Student: The target is an alpha/beta fold hydrolase from Chromatiaceae.

Target sequence: MRVVMVHGILDTGRKFRHMQPFLEARGHQCLAPSLTPNDGRHGLEPLAMQLGQVVDAAWGADVRFALIGFSMGGLIARIYLQELGGHRRVNPFIALSAPMAGSLWSWVFWGQGARQMRPGSPLLQRLQRNASALDGMRLYSYWTPLDAVILPANSSVWSLAHNRRIWAACHPCMLWNKQVLHEVAAHLVE

Starting minibinder: MISDKQRKELLAQIENLEASEEYMEANKDDLDEDQLKEVKKEFKLAKKIYKKLLKFLKKQKKK

The two are predicted to dock like this:
């Protein structure tokens, strides 16, 4: 299966340096674009547009794929899916420690993207209102109670998704946790 | 502002950070050098953020 992986704040595609080879060894074709500016200072919408542009440049506009979003990348993915036509191309969508209800971490970062990730932000309300675009898609949300970045950690619990609580030791540990890797791979062959 | 329930969840999450760091130190041989560096950087940053958050939460308790 073709798979696109979206990194979080201050990251690049290198964030998937463990998950990508794991999935490729299982026959999947992966793309992990590095979106800029990675601090999200101009908001998450430009990053979602870049995601679509990179996928189209790599595989063309008619290719279907699975989408994995880590942290901020999970919200970028939702904008792509719900507002940029991505729902017509993607199944499944797998969120890994994404701030679906926001995170209080936004208080220590500046810029439009950080404000958009505040609990109750206009972006989060907008994504709630247009979530029917995801009807019929297989949705998964993974979270760890030990997350130091998603505050509170259960803000990643997403009512539309199959929620998986995994005791990964830290926020980035989700991307190399063996249970997460195997479950993600299993969802890609369903 | 945050609710009393949210405050309790955040305080518990802050307390868990120390236990998570101890767990990762006890299990560091399962990690390669890049993974260990990334984890150590994350805990260092989280400690800085949690100190600021804890001060904020204590100010709210007095109200």
């Amino acid at each position: 299966m073709r798979v696109v992986m979206v990194h979080g704040i201050l990251d690049t595609g290198r964030k998937f340096r463990h998950m990508q080879p794991f999935l490729e060894a299982r026959g999947h074709q992966c793309l992990a674009p590095s979106l800029t500016p990675n601090d999200g200072r101009h908001g998450l919408e430009p990053l979602a547009m870049q995601l679509g542009q990179v996928v189209d440049a790599a595989w063309g506009a008619d290719v279907r794929f699975a989408l994995i979003g880590f942290s901020m990348g999970g919200l970028i993915a939702r904008i792509y899916l719900q507002e940029l036509g991505g729902h017509r191309r993607v199944n499944p969508f797998i969120a890994l420690s994404a701030p679906m209800a926001g995170s209080l971490w936004s208080w220590v970062f500046w810029g439009q993207g950080a404000r958009q990730m505040r609990p109750g932000s206009p972006l989060l309300q907008r994504l709630q209102r247009n979530a029917s675009a995801l009807d019929g898609m297989r949705l998964y949300s993974y979270w760890t109670p030990l997350d130091a970045v998603i505050l509170p950690a259960n803000s990643s619990v997403w009512s539309l998704a199959h929620n998986r609580r995994i005791w990964a030791a830290c926020h980035p540990c989700m991307l190399w946790n063996k249970q997460v890797l195997h479950e993600v791979a299993a969802h890609l062959v369903e | 502002m945050i609710s009393d329930k949210q405050r309790k969840e955040l305080l518990a999450q802050i307390e868990n950070l120390e236990a998570s760091e101890e767990y990762m130190e006890a299990n560091k041989d399962d990690l390669d050098e890049d993974q260990l560096k990334e984890v150590k950087k994350e805990f260092k940053l989280a400690k800085k953020i949690y100190k600021k958050l804890l001060k904020f939460l204590k100010k709210q308790k007095k109200k």

Tutor: Every structure and binding outcome here comes from computational prediction, not measurement.

Student: Does binding survive M24E+E38R intact?

Tutor: No, it is predicted to weaken drastically, with no reliable bound arrangement. In the parent, our best design so far, Glu38 forms salt bridges with the target's Lys15 and Arg17, while Met24 rests on the target's Ala169. Arginine probably turns that attraction into repulsion, though the new charge at position 24 may also hurt. We keep the parent.

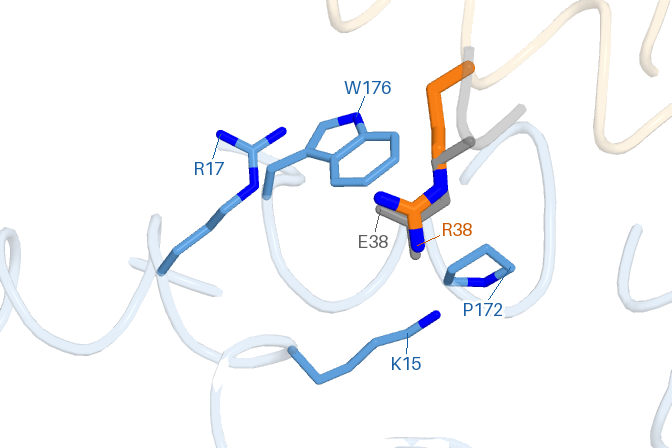
E38R beside target Lys15, Arg17, Pro172 and Trp176, with the old side chain gray, the new one orange and target residues blue. Only one of the repeated predictions is pictured each time, with dashes for its possible hydrogen bonds; the text follows the consensus of the predictions, so the two can differ.

Student: In what direction, if any, would L45M+L53I+F56G move binding?

Tutor: The prediction stays put, and so does the parent. On the binder's second helix, Met45 lies against target Trp105 as leucine does, and Ile53 remains at the fringe of the interface. Phe56 only grazes target Trp107, so glycine seems to forfeit little.

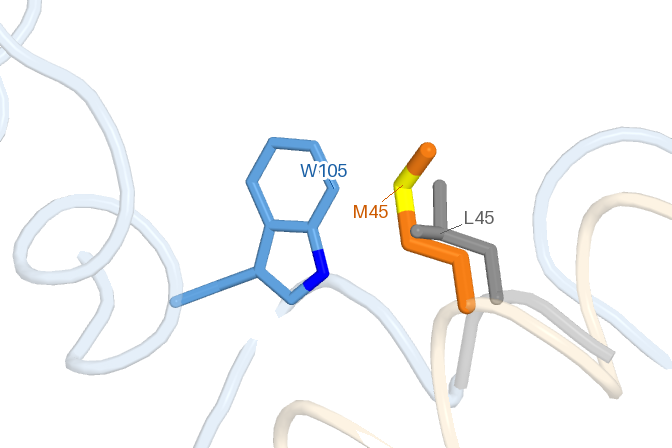
L45M with target Trp105.

Student: Briefly, what is the expected effect of L17Q+E38I+L53I?

Tutor: Essentially none, so the parent stands. Ile38 gives up the salt bridges but keeps contact with target Pro172 and Trp176, and the binder's Asp34 picks up target Arg17, perhaps compensating. Ile53 settles against target Leu151, while Gln17 stays peripheral. A negative charge at position 38 is apparently dispensable in this setting.

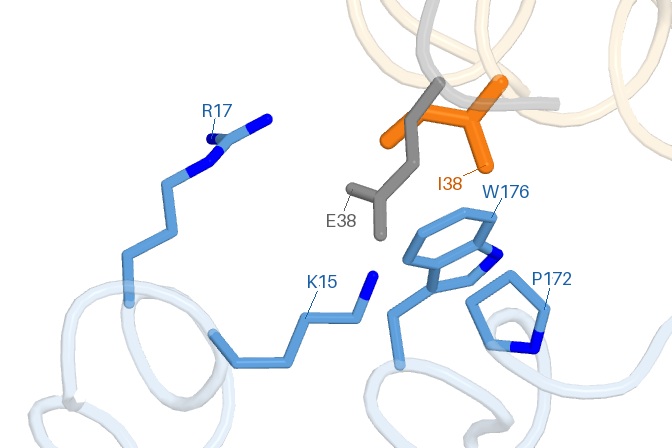
E38I among target Lys15, Arg17, Pro172 and Trp176.

Student: Would L31H+D32L bind better or worse than the parent?

Tutor: Neither; it is modelled as about the same and isn't adopted. These positions in the loop between the binder's helices only brush target Trp176 and His18, before and after. The binder's Gln35 loses its hydrogen bond to His18 with no evident net cost.

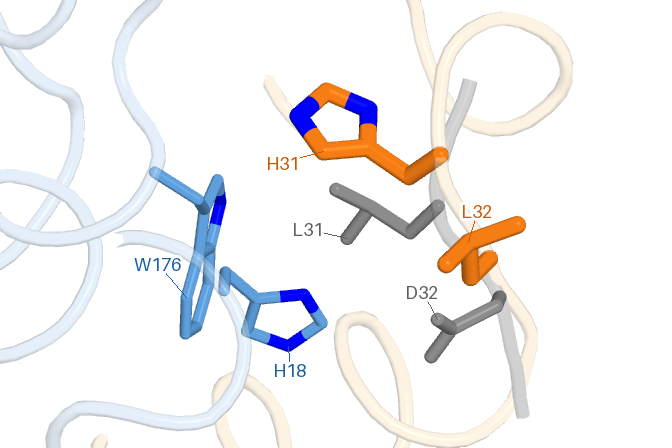
L31H+D32L with target His18 and Trp176.

Student: Is I2F+E42N something I'd regret ordering?

Tutor: No, predicted binding improves, and this becomes the parent. Near the binder's N-terminus, Ile2 touches target Leu104, whereas the larger, aromatic Phe2 also reaches Trp107. Asn42 keeps glutamate's contact with target Pro172 without the charge. Either better hydrophobic coverage or a neutral neighbor for that proline could help, and this candidate can't separate them.

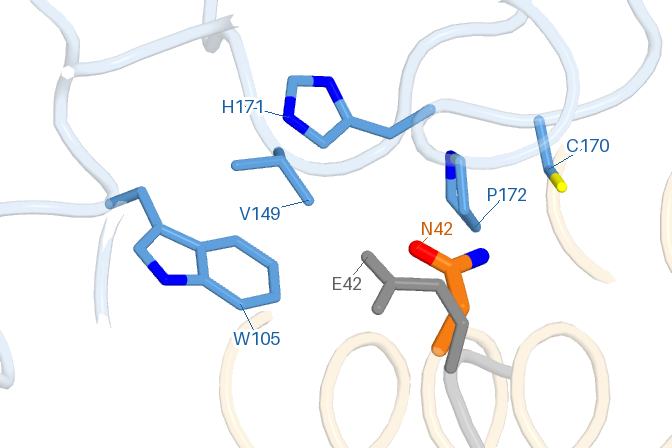
E42N near target Trp105, Val149, Cys170, His171 and Pro172.

Student: What does L45M+I49W do to the strength of the complex?

Tutor: Nothing notable in the prediction, so neither swap stays. Met45 again sits on target Trp105. The binder's Ile49 contacts target Trp105 and Val108, and tryptophan extends that to Leu104 and Leu151. Touching more of this hydrophobic patch doesn't automatically make a better design.

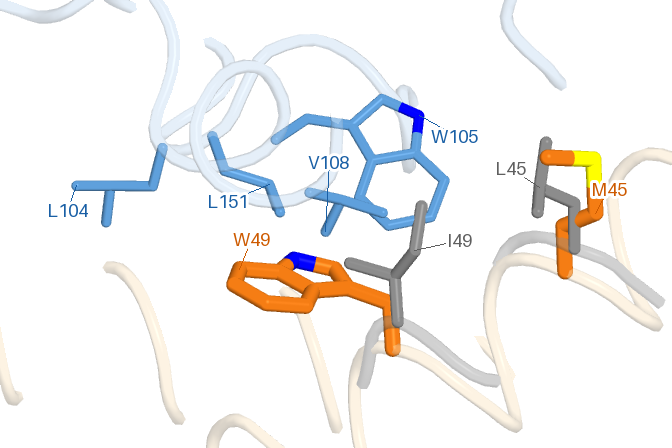
L45M+I49W with target Leu104, Trp105, Val108 and Leu151.

Student: Does binding survive D32T+F56S intact?

Tutor: Yes, it is predicted to hold about level, leaving the parent in place. In this parent, Asp32 hydrogen-bonds to target His18 and Phe56 leans on target Trp107, and both contacts disappear. The binder's Met1, Gln6 and Leu53 meanwhile gain contacts with target Trp107, Leu104 and Val108, respectively, which may offset the loss.

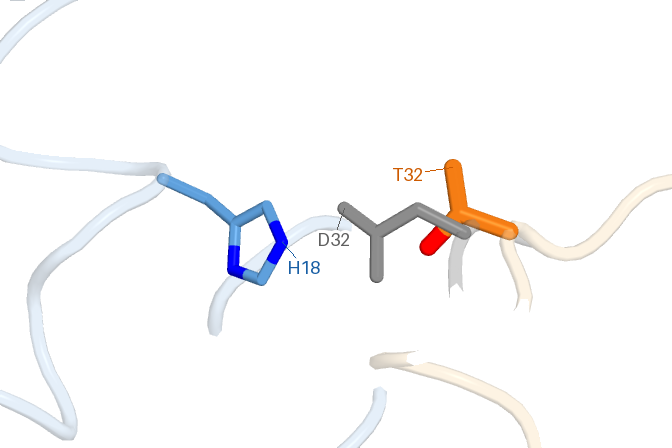
D32T with target His18.

Student: Which way, if any, would Q35Y+E38A move binding?

Tutor: Steeply downward in the prediction, with no dependable placement on the target, so we drop it. The parent's Gln35 hydrogen-bonds to target His18, and both it and Glu38 lie against target Trp176. Alanine gives up the salt bridges to target Lys15 and Arg17 and, unlike the tolerated isoleucine, offers little bulk for Trp176. Tyrosine may also fit poorly, so the blame can't be assigned.

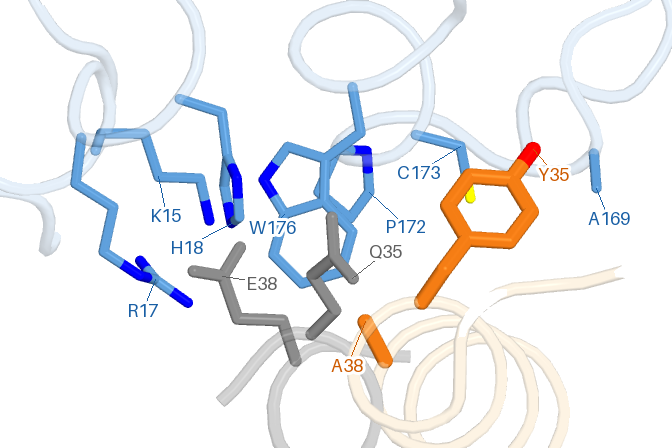
Q35Y+E38A with target Lys15, Arg17, His18, Pro172 and Trp176.

Student: In short, what should I expect from I49V+F56M?

Tutor: It is expected to enhance binding, and both swaps carry forward. The smaller Val49 retains isoleucine's contacts with target Trp105 and Val108, while Met56 touches target Trp107 more lightly than phenylalanine. The binder's Gln6, Glu38 and Leu53 gain contacts with target Leu104, Pro172 and Val108, respectively, as others fade. The helices may seat differently, but the contacts don't clearly explain the gain.

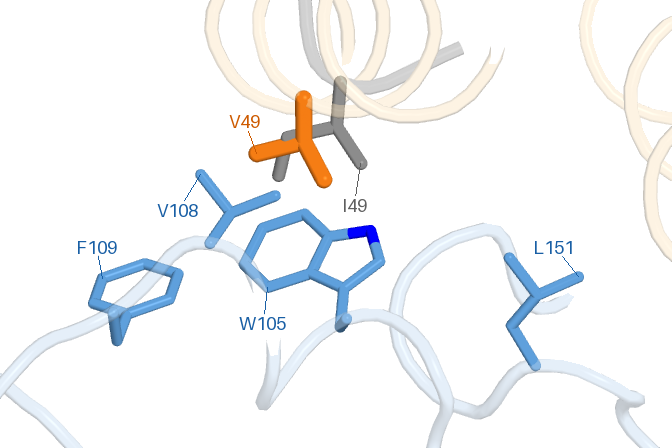
I49V with target Trp105, Val108, Phe109 and Leu151.

Student: Would A46S+L53V bind better or worse than this parent?

Tutor: Worse, by the prediction, so it is set aside. Ala46 only skims target Trp105 and Ala148, whereas Ser46 hydrogen-bonds to Trp105 and the backbone of Ala148. Val53 trades leucine's contact with target Val108 for Leu104, and the binder's Asp34 loses its salt bridge to target Arg17. Burying a hydroxyl means stripping away its water, so the new bonds may earn too little to cover those changes.

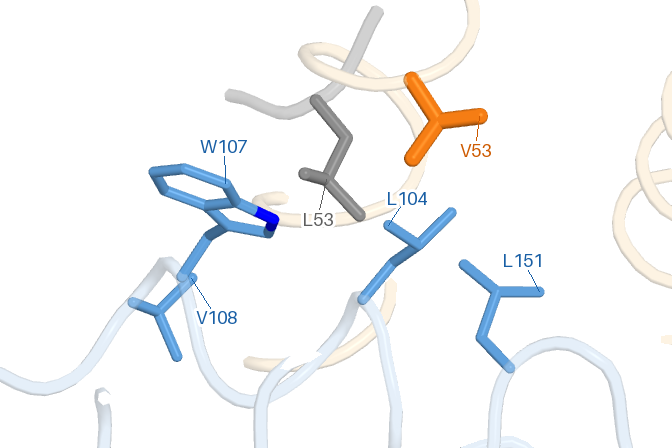
L53V with target Leu104, Trp107, Val108 and Leu151.

Student: Would I regret ordering L10F+A46K?

Tutor: Probably; modelled binding gets worse, and the parent stays. Both swaps turn glancing contacts into closer ones: Phe10 with target Leu151, and Lys46 with target Trp105 and Ala148. Like serine, lysine brings polarity to a largely nonpolar spot, which may be the trouble. Neither is tried alone, though, and the bulk of Phe10 could matter too.

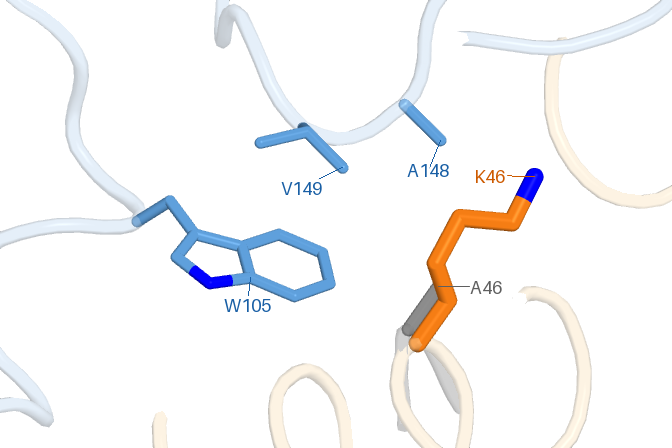
A46K with target Trp105, Ala148 and Val149.

Student: What does E9Q+S20M do to the strength of the complex?

Tutor: It is predicted to strengthen it, giving us a new parent. Both positions lie on the binder's first helix. Gln9 keeps glutamate's contact with target Pro152 while shedding the charge. Ser20 reaches only target Leu146, but Met20 stretches across Leu146, Asp147 and Ala148. A long, flexible, nonpolar side chain plausibly suits that loop, although Gln9 may share the credit.

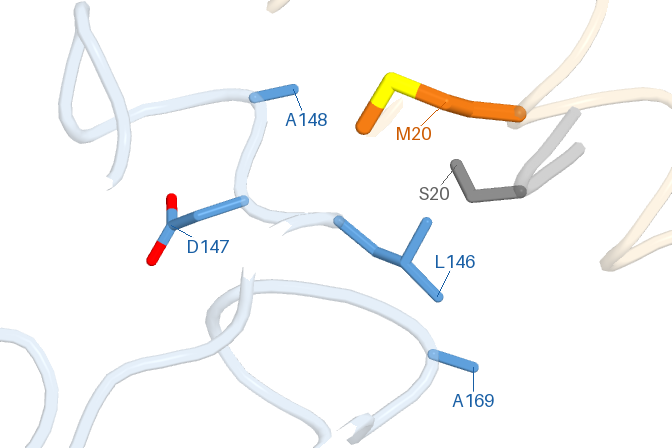
S20M with target Leu146, Asp147, Ala148 and Ala169.

Student: Does binding come through F2R+D34E+L45H intact?

Tutor: No, it is predicted to weaken sharply, and we discard the candidate. Arg2 loses phenylalanine's hold on target Leu104 and Trp107. The binder's Met1 also leaves Trp107, and its Gln13 loses a hydrogen bond to the backbone of target Asp147. Glu34 preserves aspartate's salt bridges to target Arg14 and Arg17, and His45 keeps target Trp105 while adding Phe109. That makes the lost N-terminal anchor the likeliest cause, though it isn't isolated.

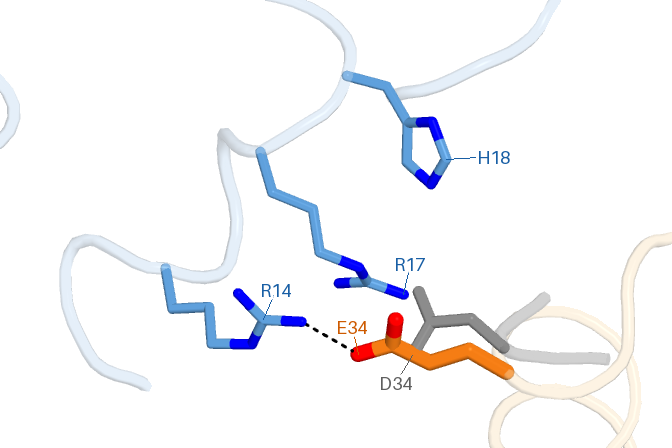
D34E with target Arg14, Arg17 and His18.

Student: In what direction would S3T+V39A+L45Q move binding, if at all?

Tutor: Upward in the prediction, and all of these swaps enter the parent. Position 3 makes no lasting target contact either way, and Gln45 rests on target Trp105 as leucine does. Ala39 gives up valine's contact with target Trp176 and just grazes Cys170 and Cys173, while the binder's Asp34 gains a hydrogen bond to target His18. Less bulk may let the helix settle better, but the contacts leave the cause uncertain.

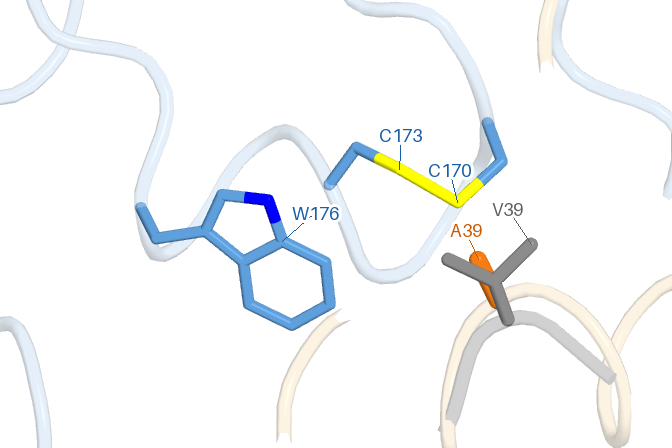
V39A with target Cys170, Cys173 and Trp176.

Student: What is the expected effect of Q35Y+A39V, briefly?

Tutor: It is expected to diminish binding, so the parent stands. Tyr35 keeps glutamine's contact with target Trp176 but exchanges His18 for Cys173. Val39, like alanine, only brushes target Cys170 and Cys173. Farther off, the binder's Met20 slips from target Asp147 and Ala148, and its Tyr23 leaves target Leu146. The added bulk may shift the binder. Both candidates with Tyr35 fare poorly, though each includes another swap.

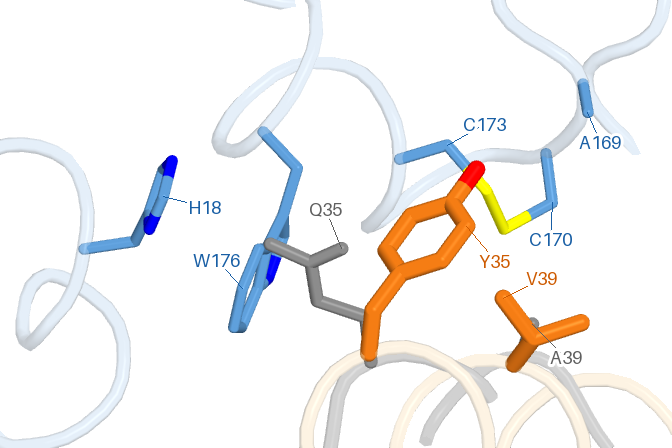
Q35Y+A39V with target His18, Ala169, Cys170, Cys173 and Trp176.

Student: Which design comes out best overall?

Tutor: The one carrying I2F+S3T+E9Q+S20M+V39A+E42N+L45Q+I49V+F56M. It is predicted to bind far better than the starting design, with a confidently modelled interface.

Final sequence: MFTDKQRKQLLAQIENLEAMEEYMEANKDDLDEDQLKEAKKNFKQAKKVYKKLLKMLKKQKKK

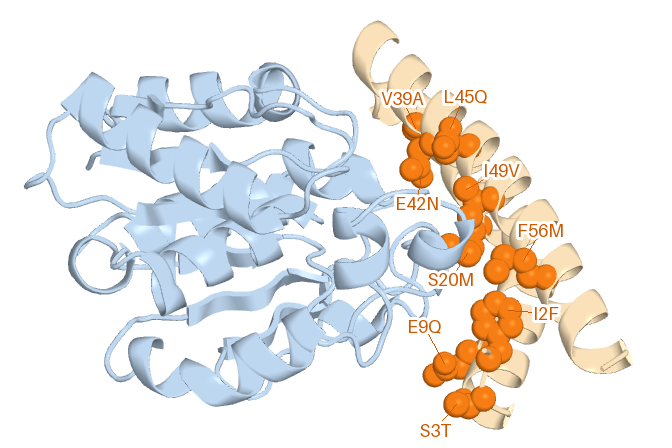
The whole final complex, with the target pale blue, the binder pale orange and side chains that differ from the start as orange spheres.

Student: So what does this target want from a binder?

Tutor: The predictions favor nonpolar cover for the target's Leu104, Trp105, Trp107 and Val108, supplied by the binder's aromatic Phe2 and aliphatic Val49 and Leu53. Along the target's loop from Leu146 to Pro152, they favor the long Met20 and neutral Gln9. The binder's Gln13 and Tyr50 hydrogen-bond to that loop's backbone, though neither is varied.

Opposite the target's Arg14, Lys15 and Arg17, the best design keeps acidic Asp34 and Glu38. Beside target Trp176 and Pro172, it uses modest, uncharged Gln35 and Asn42, with small alanines at binder positions 39 and 46. Binder positions 31, 32, 45 and 56 appear more forgiving.

The predictions argue against arginine at binder position 2 or 38, tyrosine at 35 paired with other nearby swaps, and polar side chains at 46. Because the swaps come in groups, each of those warnings is an inference. Extra contacts or hydrogen bonds alone are no assurance of better predicted binding.